# Substitutions in a nanobody designed against a bacterial AraC-like domain

The target is a bacterial AraC-like ligand binding domain-containing protein.

Target sequence: MNKIDFKTFEREALASGHDEALERRWEPNSQQGTHSHPFDAEAVVVQGEMWLTCKGTTRHLLPGDTFTLERGELHEERYGPVGATYWVARRNAVKREQGASTPDEKSVL

Starting nanobody, numbered sequentially along the chain: QLQLVESGGGLVQAGGSMRLSCAASRNTVNSDMGWHRQAPGKQRELVAKIILDITNYADSVKGRFTISRDNTKNTVYLQMNSLKVEDTAVYYCAAYDLLRGESYWGQGTQVTVSS

Co-folded model of the target and the binder:
């Protein structure tokens, strides 16, 4: 069995020094306005499609595309007509105050 | 450090098939593994990539080339079918380790497609 699943992604993320990994699922056509969060994020899109806007540049992300966001980086998101799912590894900032964005307490998809 | 070694290139007639292999020196489970090619006088272009079990292909090779991965052998393959003269190039294996932010390249293998 050479299947790669979320648990494998999570194990490697923790081994590389990330604090957590999550599977994030977004509903069709949803939008997230400009926001930021106090952690670094490194992610891979696994299903659907999304548009990520940072610093005035919008990237169209398809399954297999990756993105990174530094803590405090302003961004906004738009999700395609079938939604999107990405796997994300996060590294929390010890020196930052929470408040620019709030991670969901639980992912409900 | 990650080392990538390509093999399987050579001379093949148009319409033929060839399989390239890329052996990695360590686990590449979370790496974006890809094949790129560079024809003489041309810029290097992405041909196919695989991250996790997700594959992507350049339009020019869709339906003809297949990328696959065997994680127990730390090896990525490129099966090339219905080869055309314009597929002639040096083919490079590349890895981008997302979680460590590091990129690695092999030395390349020549593929020559004759008419």
């Amino acid at each position: 069995m050479n299947k790669i699943d979320f648990k494998t992604f999570e194990r490697e993320a923790l081994a590389s020094g990330h604090d957590e990994a999550l599977e994030r699922r977004w509903e069709p056509n949803s939008q997230q306005g400009t926001h930021s969060h106090p952690f670094d994020a490194e992610a891979v899109v696994v299903q659907g499609e999304m548009w990520l806007t940072c610093k005035g540049t919008t990237r169209h992300l398809l399954p297999g595309d990756t993105f990174t966001l530094e803590r405090g980086e302003l961004h906004e998101e738009r999700y395609g007509p079938v939604g999107a799912t990405y796997w994300v590894a996060r590294r929390n900032a010890v020196k930052r105050e929470q408040g620019a964005s709030t991670p969901d307490e639980k992912s409900v998809l | 450090q990650l080392q990538l070694v390509e093999s399987g290139g050579g001379l093949v007639q148009a319409g033929g098939s060839m399989r390239l292999s890329c052996a990695a020196s360590r686990n590449t489970v979370n790496s974006d593994m890809g094949w790129h090619r560079q024809a003489p006088g041309k810029q290097r272009e992405l041909v196919a990539k695989i991250i996790l079990d997700i594959t992507n292909y350049a339009d020019s090779v869709k339906g003809r080339f297949t990328i696959s991965r065997d994680n127990t052998k730390n090896t990525v393959y490129l099966q090339m079918n219905s080869l055309k003269v314009e597929d002639t190039a040096v083919y490079y294996c590349a890895a981008y380790d997302l979680l460590r932010g590091e990129s690695y390249w092999g030395q390349g293998t020549q593929v020559t497609v004759s008419s």

All structures and outcomes described here come from computational prediction rather than measurement.

## Step 1: L52S and R100Y

The nanobody with L52S in CDR2 and R100Y in CDR3 is predicted to bind far worse than the starting design. Binder L52 originally rests against target I4, V44 and W87, while R100 has no stable partner. The variant cannot be placed reliably on the target. Losing hydrophobic packing to a small, polar serine is a plausible cause, although the two substitutions are not separated.

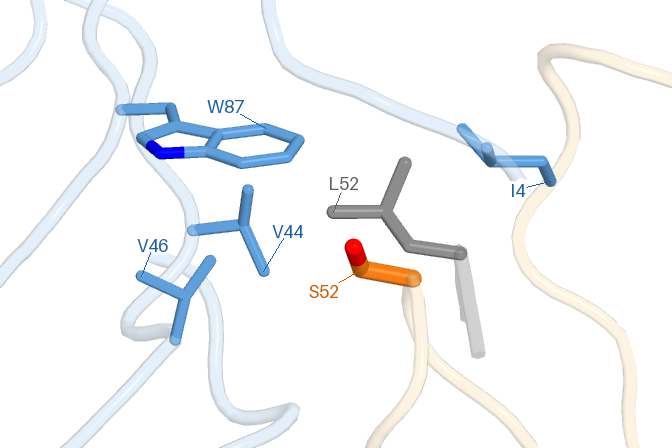
L52S overlaid on the earlier pose, with the old side chain gray, the new one orange and target I4, V44, V46 and W87 blue. Here and below, any dashes link polar atoms that lie close in one sampled model; some don't hold up in repeat predictions, and the text doesn't count them.

## Step 2: I51Y

On its own, I51Y in CDR2 gives a large predicted loss. The isoleucine lies against target V44 and G64, and the tyrosine variant has no dependable binding orientation. The larger ring may be hard to accommodate among its present neighbours.

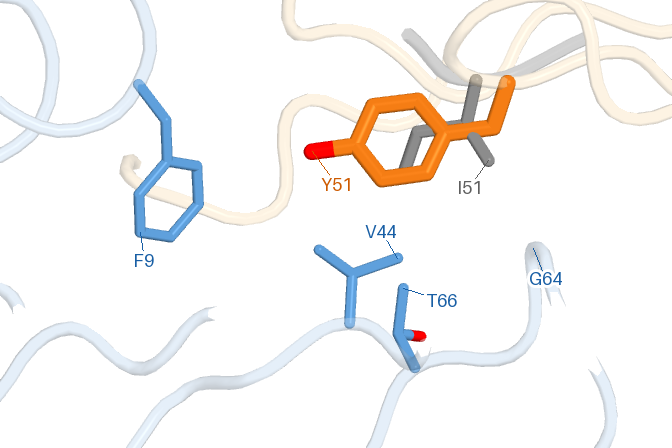
Binder I51Y with target F9, V44, G64 and T66.

## Step 3: I54T

The predicted effect of I54T in CDR2 is strongly negative. Binder I54 covers target V46, P63 and G64, whereas the complex with threonine is uncertain. Threonine keeps the branched shape but is smaller and more polar, which probably suits this largely nonpolar patch poorly.

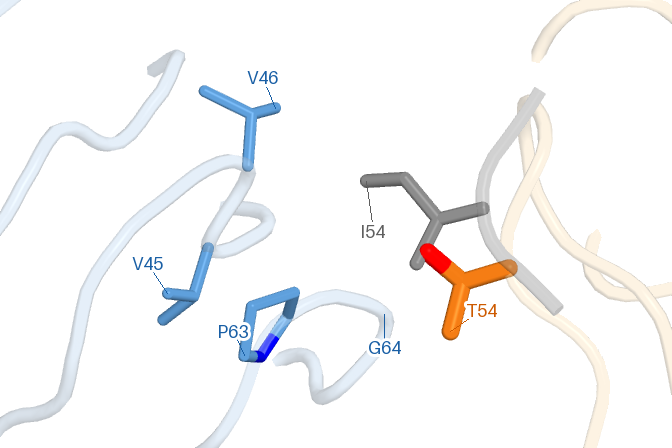
Binder I54T beside target V45, V46, P63 and G64.

## Step 4: I51V and D97V

Combining I51V with D97V in CDR3 leaves predicted binding about the same. Binder V51 keeps the contact with target V44 and exchanges G64 for T66, while position 97 has no persistent contact before or after. CDR1 gains contacts around target F9 and E12 as others are lost at E12 and A43, so the changes may offset one another. Neither substitution is kept.

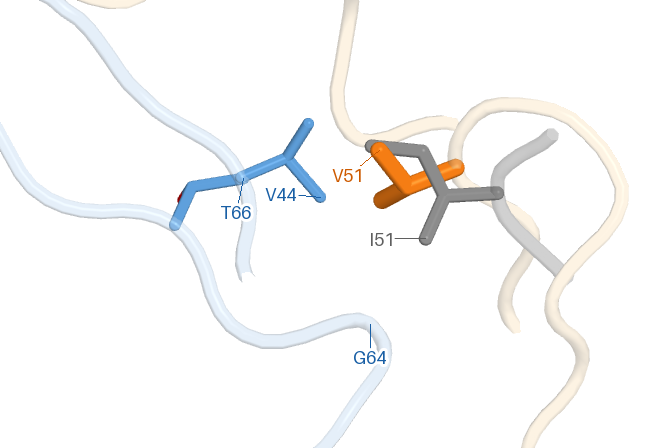
Binder I51V with target V44, G64 and T66.

## Step 5: L99Y

L99Y in CDR3 is predicted to be roughly neutral and is not retained. The leucine touches target F9, E12 and A13 on a helix, along with H18. Tyrosine gives up F9 but reaches S16 and A89, and binder N27 gains a hydrogen bond to target E12. The longer side chain seems to redistribute packing without a net benefit.

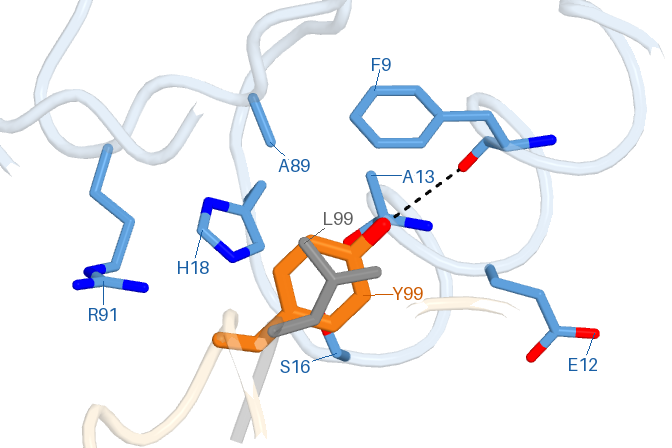
Binder L99Y among target F9, E12, A13, S16, H18 and A89.

## Step 6: I54Y

I54Y makes a poorer predicted binder than the starting design. The isoleucine's packing against target V46, P63 and G64 gives way to an uncertain arrangement. Together with the threonine result, this suggests that the patch prefers a medium-sized aliphatic side chain.

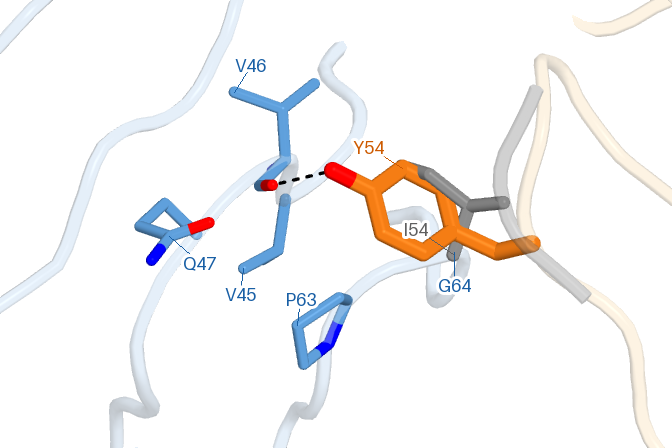
Binder I54Y near target V46, Q47, P63 and G64.

## Step 7: T28S, I51V and D97V

Together, T28S in CDR1, I51V and D97V produce a predicted loss. Of the original residues, only I51 consistently touches the target, at V44 and G64, and the variant has no reliable placement. It differs from the neutral variant of step 4 only by T28S, an effect the contacts do not explain.

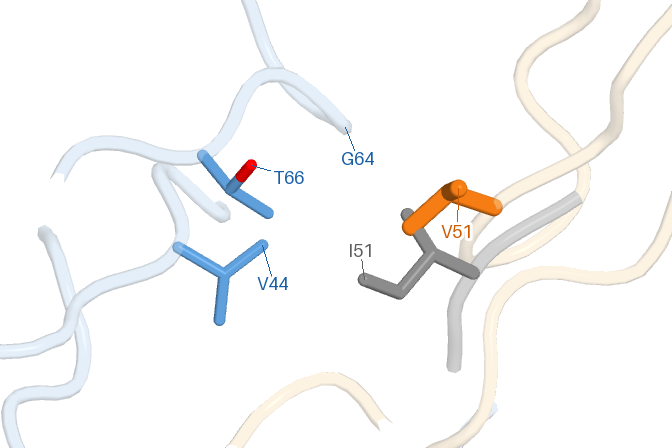
The binder's I51V substitution beside target V44, G64 and T66.

## Step 8: L52F

Predicted binding is essentially unchanged by L52F, so the starting design remains the best design so far. Phenylalanine preserves packing against target V44 and W87 but loses I4, and binder D53 loses its hydrogen bond to the I4 backbone. The site appears to accept a larger hydrophobic residue without rewarding it.

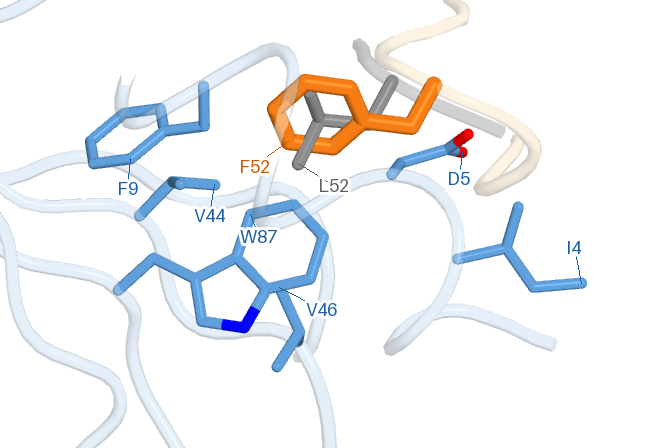
Binder L52F with target I4, F9, V44 and W87.

## Step 9: N30K and L99I

With N30K in CDR1 and L99I, the nanobody is predicted to bind far worse. Both original residues lie against target F9 and E12, with L99 also reaching A13 and H18. No trustworthy complex emerges for the variant. Lysine's length and charge or isoleucine's branching near the backbone could disturb the fit along this helix, but neither is tested alone.

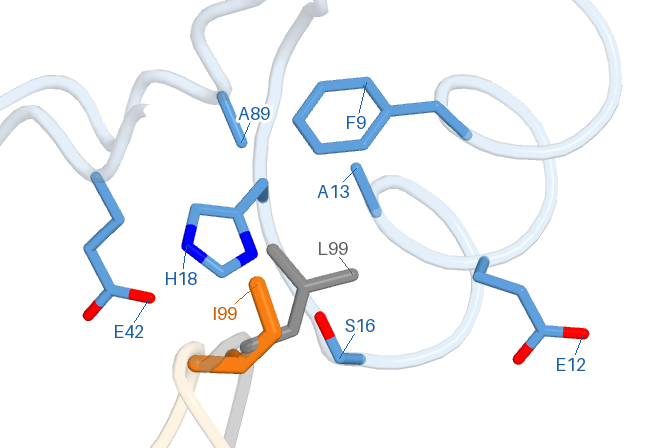
Binder L99I overlaid on the earlier pose, with target F9, E12, A13 and H18.

## Step 10: D32V and I51Y

Pairing D32V in CDR1 with I51Y yields a predicted gain, and both are carried forward. Binder D32 only grazes target G64, and V32 lightly touches G64 and T66. Binder Y51 retains target V44 but loses G64. In CDR3, Y96 gains packing against target T66 and L98 against V44, although binder D53 loses its hydrogen bond to target I4.

Because I51Y alone is strongly unfavorable, D32V makes the difference in the presence of tyrosine. Replacing a charged group at the edge of the interface with a small hydrophobic one may allow the ring to settle.

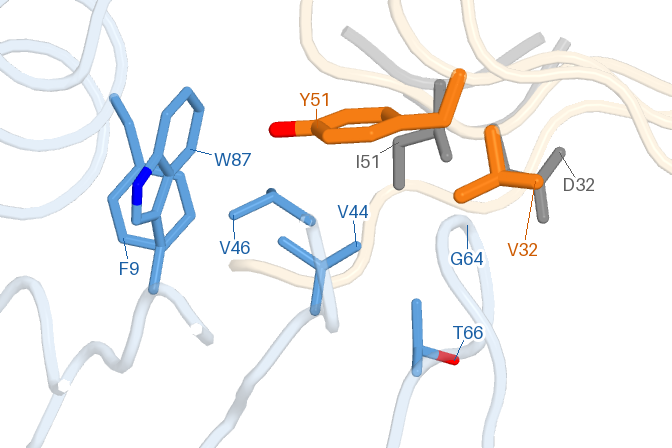
Binder I51Y and D32V with target F9, V44, G64, T66 and W87.

## Step 11: V32D, Y51I and D97V

The reversions V32D and Y51I, accompanied by D97V, cause a large predicted loss against the best design so far. Binder Y51 packs against target V44 and V32 skims G64 and T66, but the variant's contacts cannot be assigned. Undoing the previous gain probably contributes, though a cost from D97V cannot be excluded.

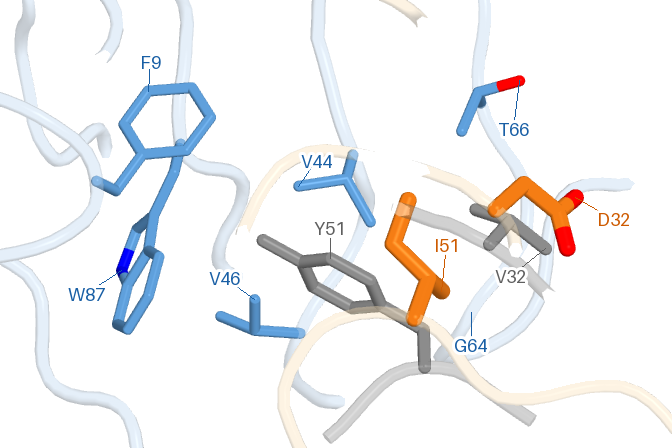
Binder Y51I and V32D with target F9, V44, G64, T66 and W87.

## Step 12: I54T

Applied to the design carrying V32 and Y51, I54T again makes a much poorer predicted binder. Here the isoleucine contacts target V46 and P63, and threonine leaves the docking uncertain. The same result in two backgrounds supports a need for nonpolar packing at this position.

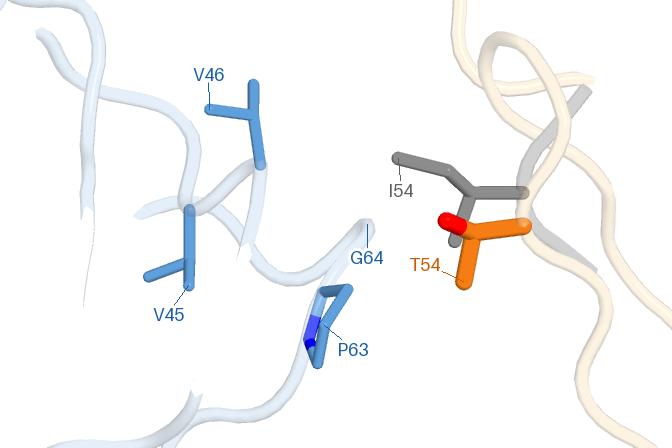
Binder I54T near target V45, V46, P63 and G64.

## Step 13: V32L and Y51L

V32L with Y51L has a strongly negative predicted effect. The pair removes the aromatic ring on target V44 and enlarges the side chain next to G64 and T66, and no convincing binding mode remains. Either change in shape could be responsible, which suggests that hydrophobicity alone is insufficient here.

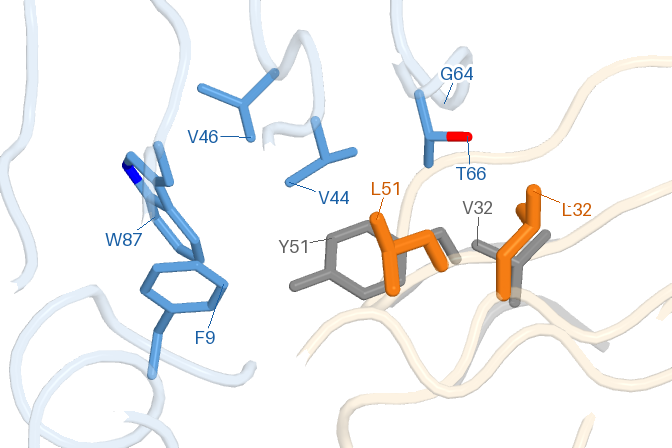
Binder Y51L and V32L beside target V44, G64, T66 and W87.

## Step 14: V29Y

The CDR1 variant V29Y is predicted to bind better and becomes the best design so far. Valine leans on target I4, whereas tyrosine forms a hydrogen bond to D5 in the helix. Binder L52 also loses target I4, and both L52 and I54 gain contact with target M1. Tyrosine's reach and hydroxyl group plausibly help by engaging an acidic residue in a way valine's side chain cannot.

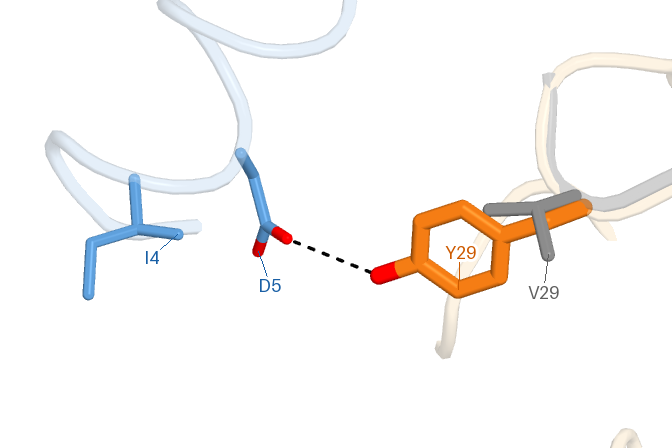
Binder V29Y with target I4 and D5.

## Step 15: T28S, L98F and L99V

A predicted gain follows from T28S, L98F and L99V, and all three are retained. Binder F98 keeps the leucine's contacts with target strand residues A43, V44 and T66 and adds F9 on the helix. The shorter V99 still meets target F9, E12 and A13 but no longer H18, while position 28 remains without a lasting contact.

Elsewhere, binder R100 forms a salt bridge with target E12, Y51 reaches target W87 and N30 meets target F9, while Y96 leaves target T66. A larger residue at 98 beside a smaller one at 99 may seat CDR3 more closely, but no single substitution can be credited.

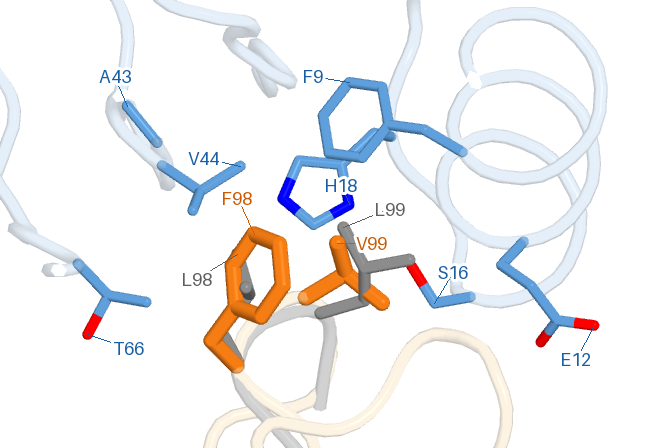
Binder L99V and L98F with target F9, E12, H18, A43, V44 and T66.

## Step 16: V32L

V32L alone is predicted to bind far worse. Valine only brushes target G64 and T66, yet with leucine the nanobody loses its well-defined placement. Such light contacts do not explain the size of the loss, though there may be too little room for a longer side chain.

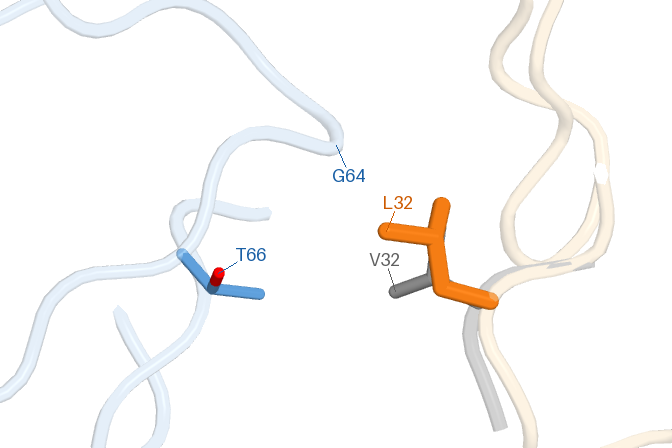
Binder V32L beside target G64 and T66.

## Step 17: Y29F

The predicted effect of Y29F is negative. In the best design so far, Y29 hydrogen-bonds to target D5 and rests on T8. Phenylalanine keeps T8 and adds E12 but lacks the hydrogen bond, and binder V99 loses its contact with target E12. Since only the hydroxyl is removed, the bond to D5 probably contributes to tyrosine's advantage.

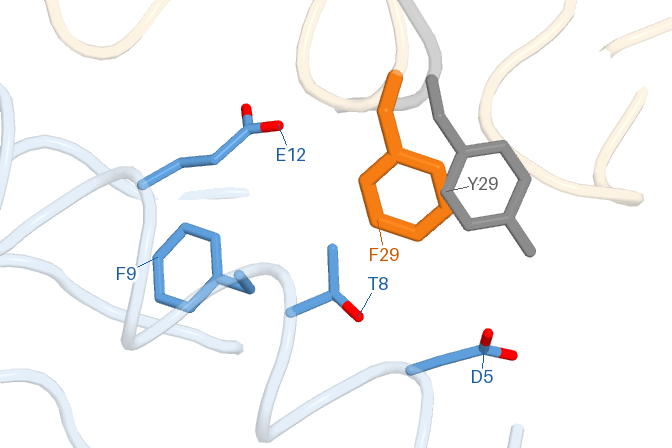
Binder Y29F with target D5, T8, F9 and E12.

## Step 18: Y29H and R100Y

Y29H together with R100Y gives a much poorer predicted binder. Histidine loses the hydrogen bond to target D5 and only grazes T8 and E12. Binder Y100 cannot replace arginine's salt bridge to target E12 and scarcely reaches S16, against which arginine packs. Binder F98 also loses target A43, and V99 loses F9. Both lost polar interactions probably matter, but their shares are unresolved.

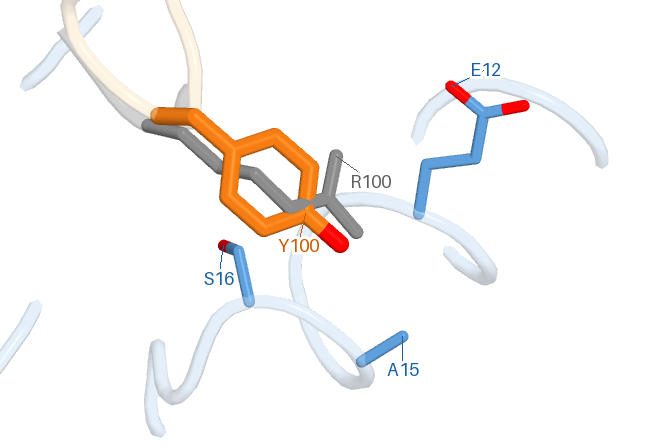
Binder R100Y near target E12, A15 and S16.

## The final design

The overall best design comes from step 15 and carries T28S, V29Y, D32V, I51Y, L98F and L99V. It is predicted to bind far better than the starting nanobody, with a confidently modelled interface.

Final sequence: QLQLVESGGGLVQAGGSMRLSCAASRNSYNSVMGWHRQAPGKQRELVAKIYLDITNYADSVKGRFTISRDNTKNTVYLQMNSLKVEDTAVYYCAAYDFVRGESYWGQGTQVTVSS

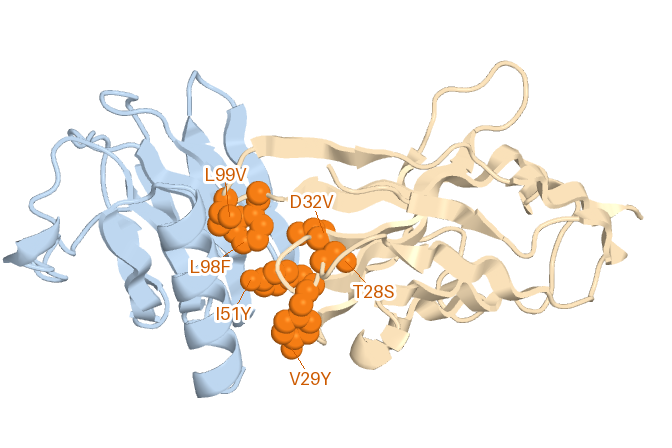
The final complex, with the target pale blue, the binder pale orange and side chains that differ from the start as orange spheres.

## What this target wants from a binder

The predictions favor hydrophobic coverage of the target's strands and the adjacent helix. Binder Y51 sits on target V44 and W87, and F98 spans target F9, A43, V44 and T66. Binder position 54 favors isoleucine against target V46 and P63. Position 52, beside target W87, accepts leucine or phenylalanine in the starting background. Compact valines suit binder position 32, where valine makes Y51 workable, and position 99 when paired with F98.

Around this core, the models favor polar partners for the target's acidic residues: binder Y29 hydrogen-bonds to target D5, while binder R100 and K49 form salt bridges with target E12 and D65, respectively. K49 is never varied and R100 never alone, so their roles rest mainly on modelled contacts. Binder N30 adds packing on target F9 and E12.

The predictions disfavor threonine or tyrosine at binder position 54, leucine at 32, aspartate at 32 alongside Y51, and removal of the hydroxyl at 29. L52S, N30K, L99I, Y51L, Y29H and R100Y also warrant caution, although each appears only in combination. Neighbouring positions are best considered together, since the same substitution can accompany a predicted loss in one background and a gain in another.